# Reading a minibinder's interface with MraZ

The target is the bacterial transcriptional regulator MraZ.

Target sequence: MSLSIYGSSFLTLDNKGRIVIPAKYRDHLRQSCEGSIAVTKDPQYPSLLIYPGKLWKEITSKFEDLGGLNEKIRAMQWKILGSASLSDFEVTERMLLLIPQPLREFAMLKAGKQVALIGMGSKFELWNLENWKKKEAGLQVEGEKLLSDLPSVLEEIPF

Starting minibinder sequence: SEDELLEELKRLLDRVKSPKRRRIIRALIRKYKKLKSSEDAESFFELLKIEDLAIAVIRIFQN

Modelled complex:
Amino acid sequence: MSLSIYGSSFLTLDNKGRIVIPAKYRDHLRQSCEGSIAVTKDPQYPSLLIYPGKLWKEITSKFEDLGGLNEKIRAMQWKILGSASLSDFEVTERMLLLIPQPLREFAMLKAGKQVALIGMGSKFELWNLENWKKKEAGLQVEGEKLLSDLPSVLEEIPF
Amino acid sequence: SEDELLEELKRLLDRVKSPKRRRIIRALIRKYKKLKSSEDAESFFELLKIEDLAIAVIRIFQN
Repeated sequence: MSLSIYGSSFLTLDNKGRIVIPAKYRDHLRQSCEGSIAVTKDPQYPSLLIYPGKLWKEITSKFEDLGGLNEKIRAMQWKILGSASLSDFEVTERMLLLIPQPLREFAMLKAGKQVALIGMGSKFELWNLENWKKKEAGLQVEGEKLLSDLPSVLEEIPF
Repeated sequence: SEDELLEELKRLLDRVKSPKRRRIIRALIRKYKKLKSSEDAESFFELLKIEDLAIAVIRIFQN
């Protein structure tokens, strides 16, 4: 991916549990944070999701609108909302983000060690570096096998 | 102003030769467009899942 909002960055988690978000995301975050940022557990992986404030507000609004029609969505709702840390966030010269201790423990992020920040367009993922390398290596090795295992629902959905 | 993910999927479709891979990319494009045009809560969360899947497919098929 050639655009700044997609890609991998390897960062150091400092002794206070903070990361510095790379400057290449500054313009995107100016448009998308609206004064806050949320960090929560990934419902599928031992990783964290980072939502700029505008997207987080949409997520919480949509959860409020959602009826109890889908247990999978309700489970996702509980995981995302129940573990979220919402903090004030100003887009400045040095974009520090504190990762609270419970979230660092969940994602196996260690002070003084490298972490992987993954740009996912509208949001970020934050990973233990070794866990990210394993996932990425698995995707490369199993690329054709993953294609065979993609949800058959996607391949058979009428268009 | 342009949808960067949609444009990247279109560029990937132009580069990929495998009929199976092309079928997957086209299905993602159609699903993404449909979900993006909907405003209900279930479609919003399905769109987030489709975005994650699309990004994974882009990473895999570039190699």

Every structure and binding outcome here is a computational prediction, and none comes from an assay.

## The binder's second and third helices

Do Lys31Arg, in the binder's second helix, and Arg59Tyr, in its third, together leave predicted affinity intact? Yes, it stays about the same. The starting design, our first reference, has no reliable placement on the target, and neither does this one. There are no trustworthy contacts to compare, and the reference stays.

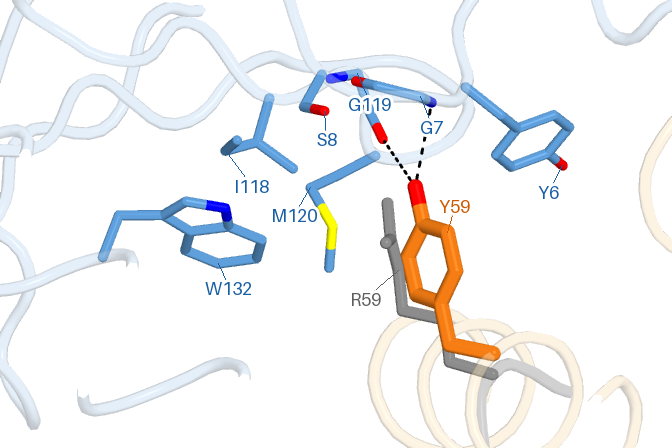
Arg59Tyr with target Tyr6, Ser8 and Trp132, showing the old side chain in gray, the new one in orange and target residues in blue. The close-ups each come from a single predicted structure, whose polar contacts are dashed; the text goes by what most predictions agree on, which may be fewer bonds.

Would Phe45Met, in the third helix, hurt the binder's modelled grip? Yes, it is predicted to weaken binding. A flat aromatic ring gives way to a flexible chain that is still hydrophobic. Neither design docks convincingly, so contacts cannot explain the loss, and Phe45 is kept.

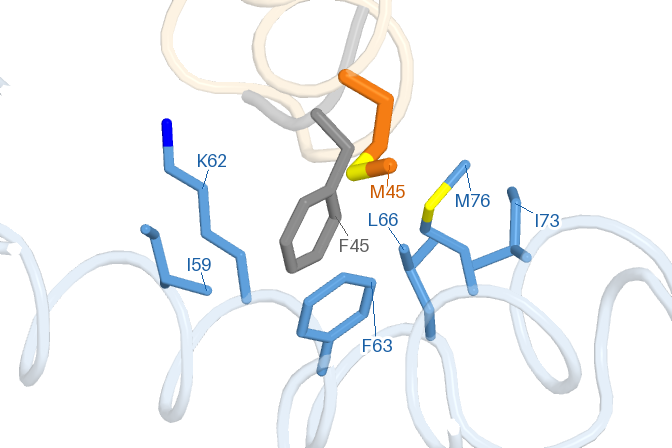
Phe45Met with target Ile59, Phe63, Leu66 and Ile73.

Is there any predicted benefit from Arg30Ile, in the second helix? No benefit, and no real harm. Trading a positive charge for a branched hydrocarbon leaves the binder's position just as uncertain, and the swap is set aside.

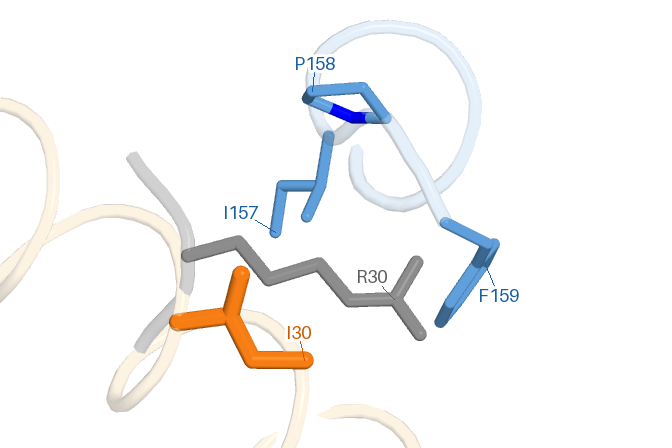
Arg30Ile with target Ile157, Pro158 and Phe159.

Does Lys20Met, in the same helix, preserve computed affinity? Yes, it is essentially unchanged. Methionine keeps much of lysine's length without the charge, but no dependable binding arrangement emerges. The starting design remains the reference.

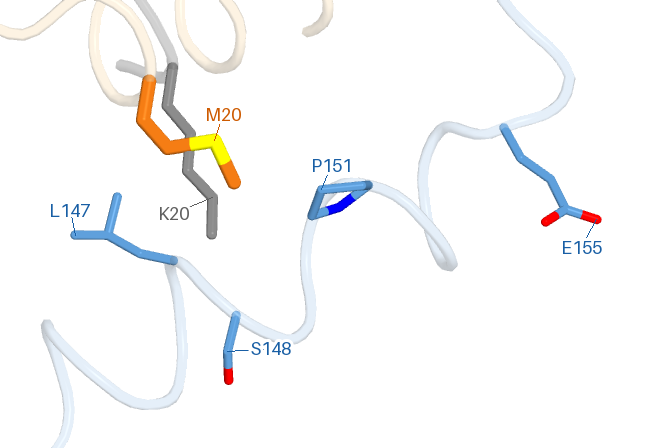
Lys20Met with target Leu147, Pro151 and Glu155.

Would Ile24Val, one turn further along, loosen the predicted hold on MraZ? No, binding should hold steady. The side chain loses one carbon, and the swap is not kept. With both designs still poorly placed, the tie says little about what this position needs in a docked binder.

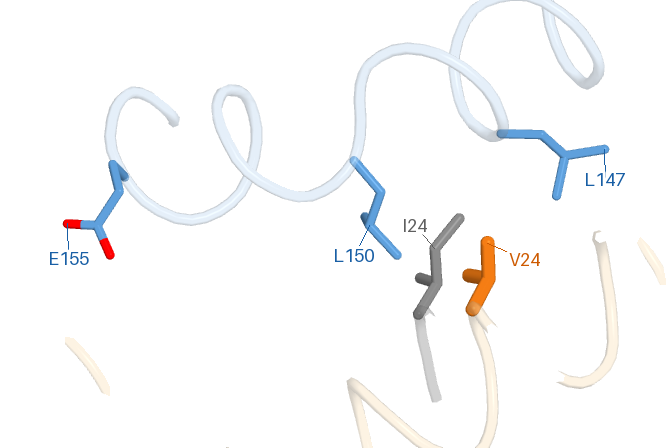
Ile24Val with target Leu147, Leu150 and Glu155.

## The face of the third helix

Does Ala56Arg bring any benefit in the model? Yes, a large predicted benefit, and this design becomes the reference. With alanine the binder has no settled position. With arginine it docks, and the new side chain lies against target Ile157.

Arginine's long hydrocarbon stem may supply packing that alanine cannot reach. Its positive tip, however, sits near target Lys135, which is also positive, so these contacts do not fully explain a gain this large.

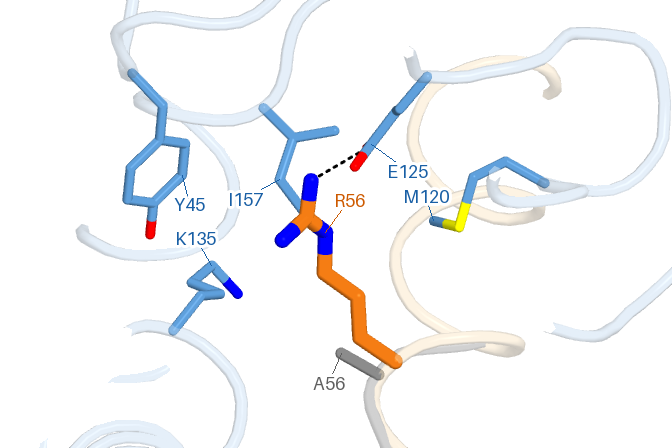
Ala56Arg with target Glu125, Lys135 and Ile157.

Does predicted affinity survive Leu48Ser? No, it drops sharply. In the reference, binder Leu48 nestles against target Leu55, Ile59 and Phe159, and with serine the binder no longer docks reliably. A small polar side chain probably leaves this oily patch uncovered, so leucine stays.

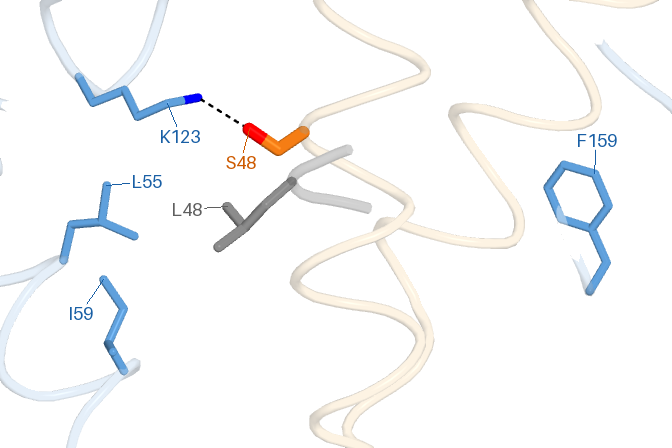
Leu48Ser with target Leu55, Ile59 and Phe159.

Would Arg59Tyr, now made alone on the current reference, hurt the modelled grip? Yes, predicted binding weakens. Binder Arg59 rests on target Trp132, whereas tyrosine meets target Tyr6 and Leu139, and the binder shifts. Binder Ile24 gains contact with target Leu150, binder Phe44 reaches target Leu55, and binder Glu39 gains a backbone hydrogen bond with target Lys62. Meanwhile, binder Phe45 loses target Ile59, Ile73 and Phe159.

The new contacts apparently fail to repay that lost hydrophobic packing, so Arg59 is kept. The earlier tie involving this swap came with a second swap and with no established interface to disturb.

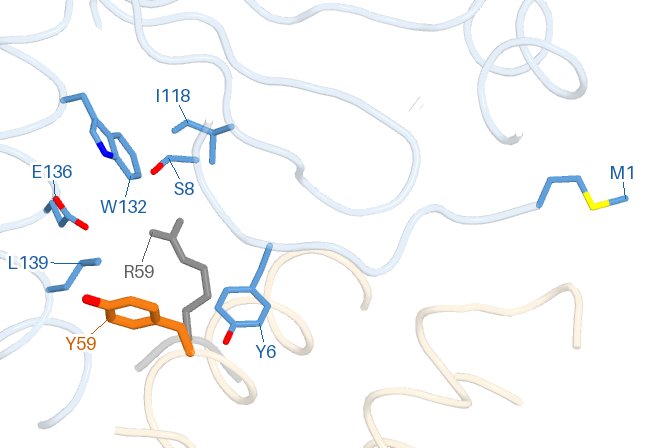
Arg59Tyr with target Tyr6, Trp132 and Leu139.

Is anything gained in the model from Ala41Tyr, near the start of this helix? Nothing: it is a severe predicted liability. Binder Ala41 fits against target Lys62 and Leu66, and with tyrosine the placement becomes uncertain. The helix probably passes too close to the target here to admit a large ring, and alanine is retained.

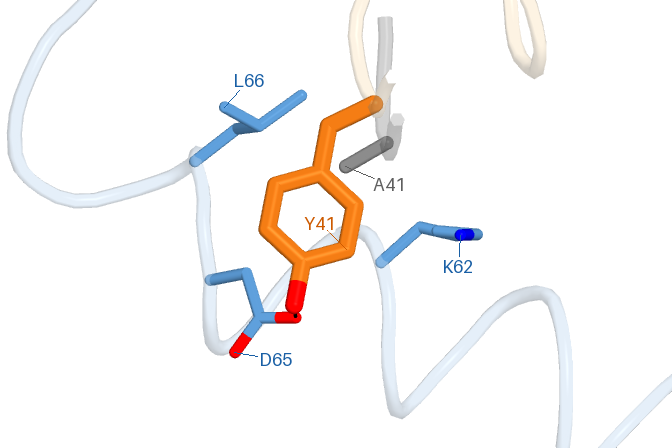
Ala41Tyr with target Lys62, Asp65 and Leu66.

Does Asp52His leave computed affinity intact? It does more than that, as predicted affinity increases. Binder Asp52 touches target Ile157 and forms a salt bridge with target Lys123, but it also sits near the like charge of target Glu125. Histidine hydrogen-bonds to both Lys123 and Glu125 while packing against target Met120, Lys123, Ile157 and Pro158.

A ring that can both donate and accept hydrogen bonds seems to suit this mixed-charge site better than a fixed negative charge. Elsewhere, binder Glu42 gains a hydrogen bond to target Asn70 and binder Phe61 meets target Leu146, while binder Leu53 loses target Leu150. This design is the new reference.

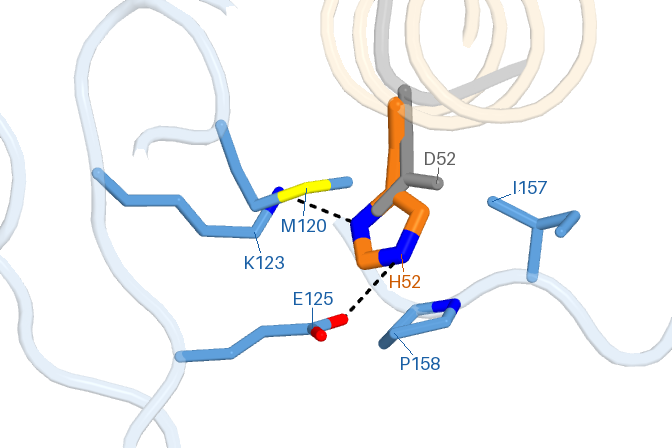
Asp52His with target Met120, Lys123, Glu125, Ile157 and Pro158.

## Across the binder's three helices

Would Ile24Leu and Leu48Tyr together hurt the predicted grip? Yes, they are expected to weaken it greatly, and neither is kept. In the reference, binder Ile24 touches target Leu146 and Leu147, while binder Leu48 covers target Leu55, Ile59 and Phe159. The new design has no dependable placement.

Tyrosine may be too bulky and polar for a patch where serine also fares poorly. However, the altered branching at position 24 could contribute, and this design cannot separate the two effects.

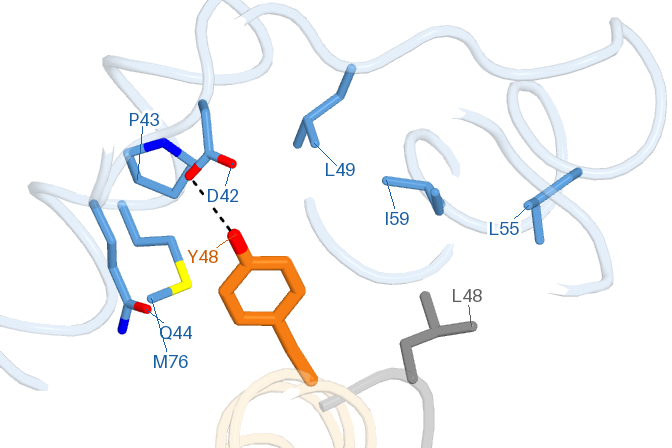
Leu48Tyr with target Gln44, Leu55, Ile59 and Met76.

Is there a predicted benefit from Ile60His, near the end of the third helix? None, as it is a liability in the model. Binder Ile60 leans on target Glu142. Histidine instead hydrogen-bonds to the backbone of target Leu139 and touches target Gln140 and Gly143, and binder Arg56 gains a salt bridge with Glu142.

At the same time, binder Arg59 leaves target Trp132 and binder Phe61 leaves target Leu146. That lost packing may outweigh the polar gains, since polar groups give up bonds to water when they pair with each other. Ile60 stays.

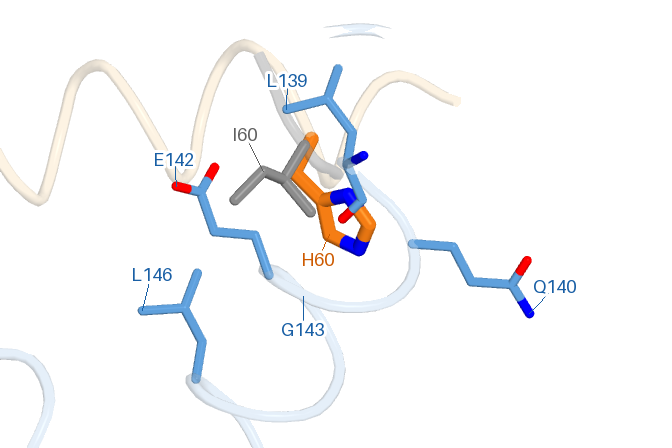
Ile60His with target Leu139, Gln140, Glu142 and Gly143.

Do Glu8Lys, in the first helix, and Glu51Val, in the third, leave modelled affinity intact? Predicted affinity actually rises, and both swaps enter the reference. Binder Glu8 touches target Ile5 and Tyr6 and hydrogen-bonds to Tyr6, whereas lysine keeps only the packing against Tyr6. Binder Glu51 merely grazes target Ser122, whereas valine settles against target Leu3.

Binder Glu4, Tyr32 and Leu47 also pick up target Tyr6, Leu3 and Met1, respectively. Binder His52 stops packing against target Lys123 but keeps its hydrogen bond. Better coverage of the target's hydrophobic N-terminus is a plausible explanation, though neither swap can be credited alone.

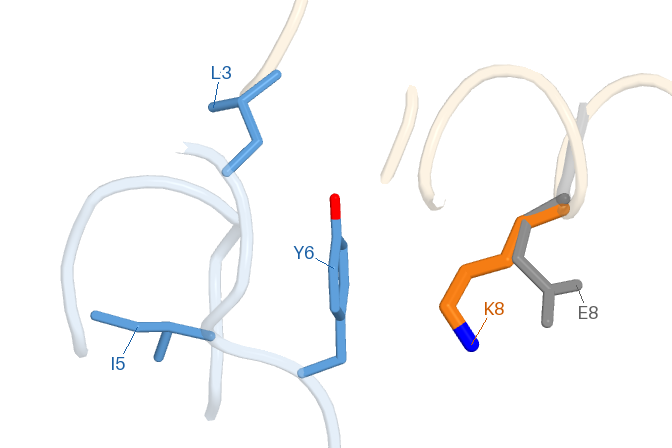
Glu8Lys with target Leu3, Ile5 and Tyr6.

Would Leu53Phe, in the third helix, hurt the computed hold on the target? Yes, predicted binding becomes much weaker. Binder Leu53 sits against target Ile157, and with phenylalanine the binder no longer finds a clear position. Both side chains are hydrophobic, so shape is the likelier problem: a rigid ring may not fit where leucine does. The reference stands.

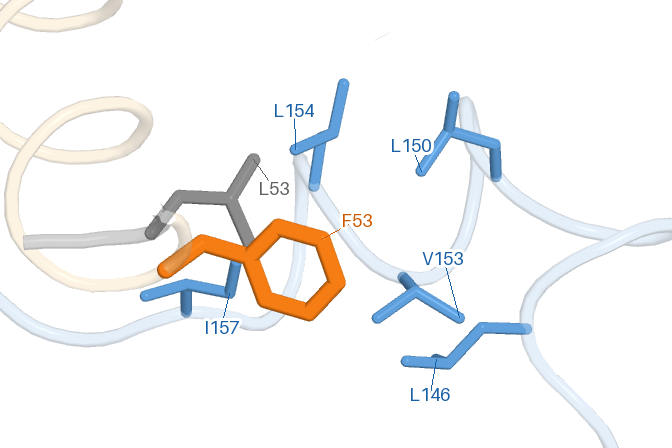
Leu53Phe with target Leu150, Leu154 and Ile157.

Does the neighbouring swap His52Thr offer any predicted benefit? No, it carries a heavy predicted cost. Binder His52 links target Lys123 and Glu125 and packs against target Met120, Ile157 and Pro158, while the threonine design cannot be placed reliably.

Threonine can form hydrogen bonds, but it has neither histidine's reach nor the charge that lets aspartate pair with Lys123. Polarity alone seems insufficient here, and histidine is kept.

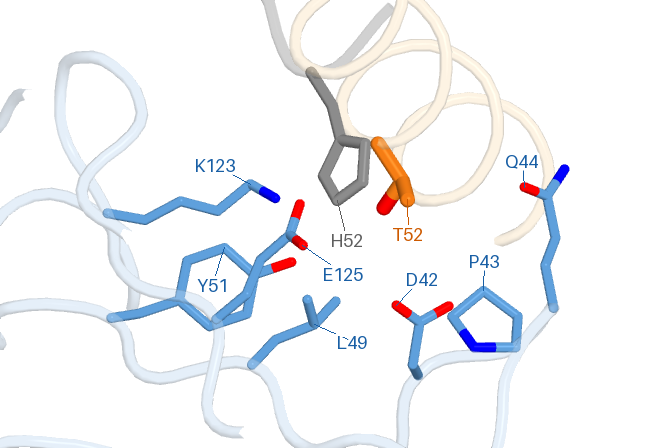
His52Thr with target Gln44, Lys123 and Glu125.

## The rim and centre of the interface

Does Glu39Tyr, in the loop before the binder's third helix, leave predicted affinity intact? No, it falls steeply, and the swap is dropped. Binder Glu39 only brushes target Lys62, yet with tyrosine the docking becomes unreliable. So light a contact does not explain the loss, although an effect on the loop's shape or local charge is possible.

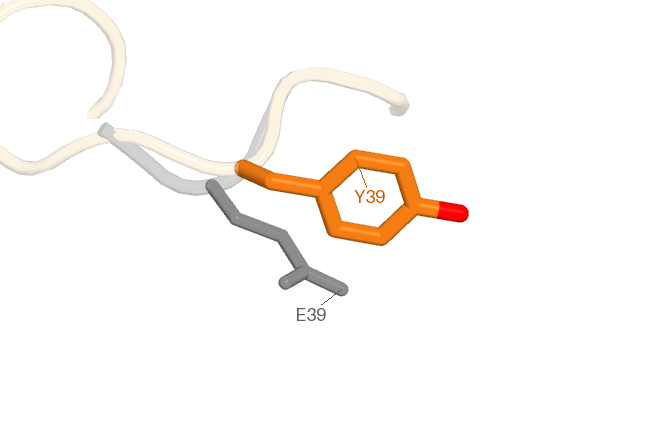
Glu39Tyr laid onto the earlier design's pose, with no target residue close enough to be drawn.

Would Ile24Met and Leu47Ile together hurt the modelled grip? Yes, binding is predicted to weaken greatly. In the reference, binder Ile24 touches target Leu147 and binder Leu47 touches target Met1. The new design has no convincing placement, even though both swaps preserve hydrophobic character.

Methionine is more flexible than isoleucine, and isoleucine branches closer to the backbone than leucine, so either swap could disturb the fit. Their effects cannot be told apart, and neither is carried forward.

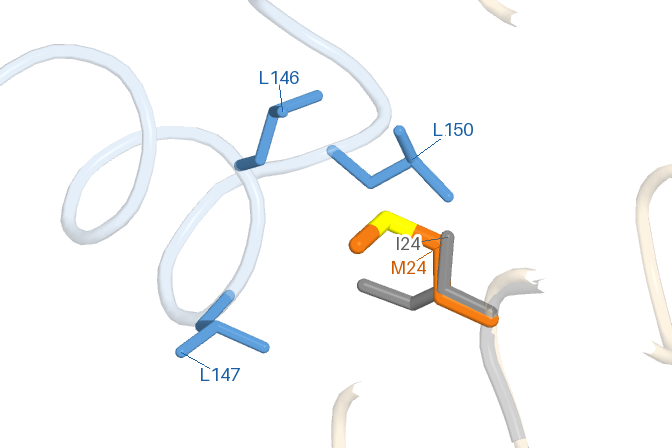
Ile24Met laid onto the earlier design's pose, with target Leu146, Leu147 and Leu150.

Is there any computed benefit from Phe61Tyr, near the binder's C-terminus? None, and the predicted loss is large. Binder Phe61 makes only glancing contact with target Leu146 and Leu147, and the tyrosine design loses its clear placement. An added hydroxyl may be unwelcome beside leucines, but these faint contacts hardly account for the size of the effect. Phenylalanine stays.

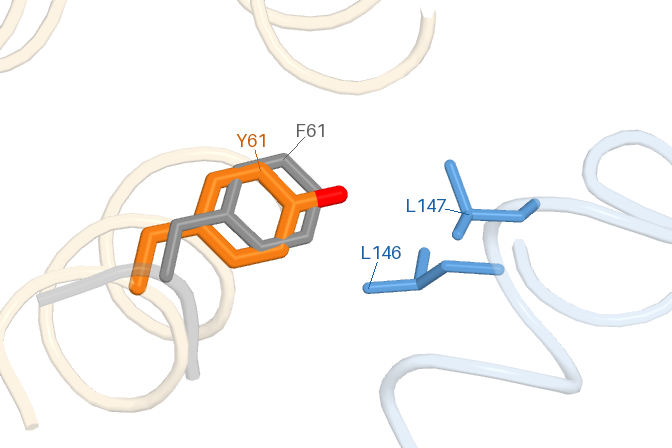
Phe61Tyr laid onto the earlier design's pose, with target Leu146 and Leu147.

Does predicted affinity hold up under Phe45Trp, in the third helix? No, it drops sharply, and the reference is unchanged. Binder Phe45 sits among target Ile59, Lys62, Phe63, Leu66, Ile73 and Phe159, whereas the tryptophan design does not dock dependably.

Tryptophan's double ring may overfill this pocket. Methionine also fares worse here in the starting design, which suggests that the site favors phenylalanine's particular size and shape.

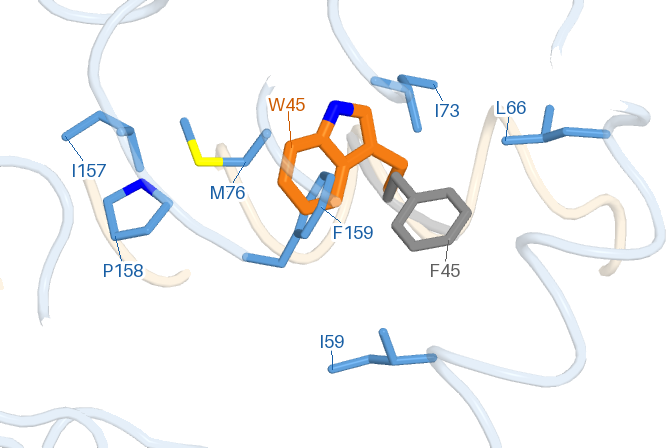
Phe45Trp laid onto the earlier design's pose, with target Ile59, Leu66, Ile73 and Phe159.

## The interface as a whole

The best design carries Glu8Lys, Glu51Val, Asp52His and Ala56Arg. It is predicted to bind far better than the starting design, and its modelled interface is well defined.

Final minibinder sequence: SEDELLEKLKRLLDRVKSPKRRRIIRALIRKYKKLKSSEDAESFFELLKIVHLAIRVIRIFQN

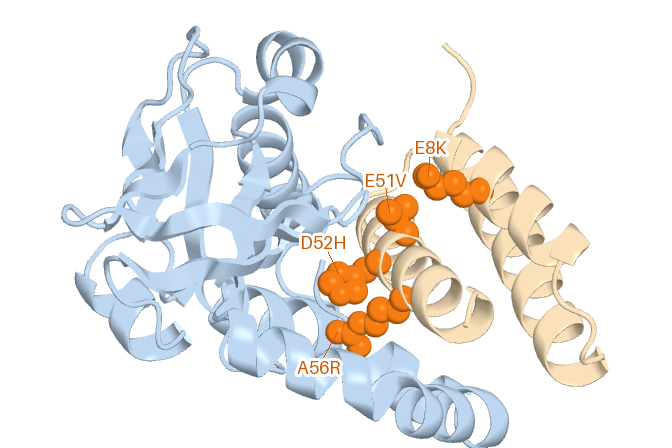
The final complex, with the target in pale blue, the binder in pale orange and the side chains that differ from the start as orange spheres.

The predictions favor a binder whose third helix carries most of the interface, with closely fitted hydrophobic side chains. Binder Phe45 and Leu48 cover the patch around target Ile59 and Phe159, with binder Phe44 alongside. Position 41 favors a small alanine against target Lys62 and Leu66, and position 53 favors leucine against target Ile157.

Further along, the predictions favor side chains that combine packing with hydrogen bonding. Binder His52 bridges target Lys123 and Glu125. Binder Arg56, whose arrival gives the large predicted gain, lies on target Ile157 and in the final design hydrogen-bonds to target Gln44. Binder Arg59 rests on target Trp132 and hydrogen-bonds to target Ser8, and isoleucine is preferred to histidine beside it at position 60. Binder Lys8 and Val51, favored as a pair, meet the target's N-terminal Tyr6 and Leu3.

The predictions disfavor larger rings at binder positions 41, 45 and 53, small polar replacements at 48 and 52, and new polar contacts that come at the cost of existing packing. They also favor keeping binder Glu39 and Phe61 over tyrosine, even though both touch the target only lightly.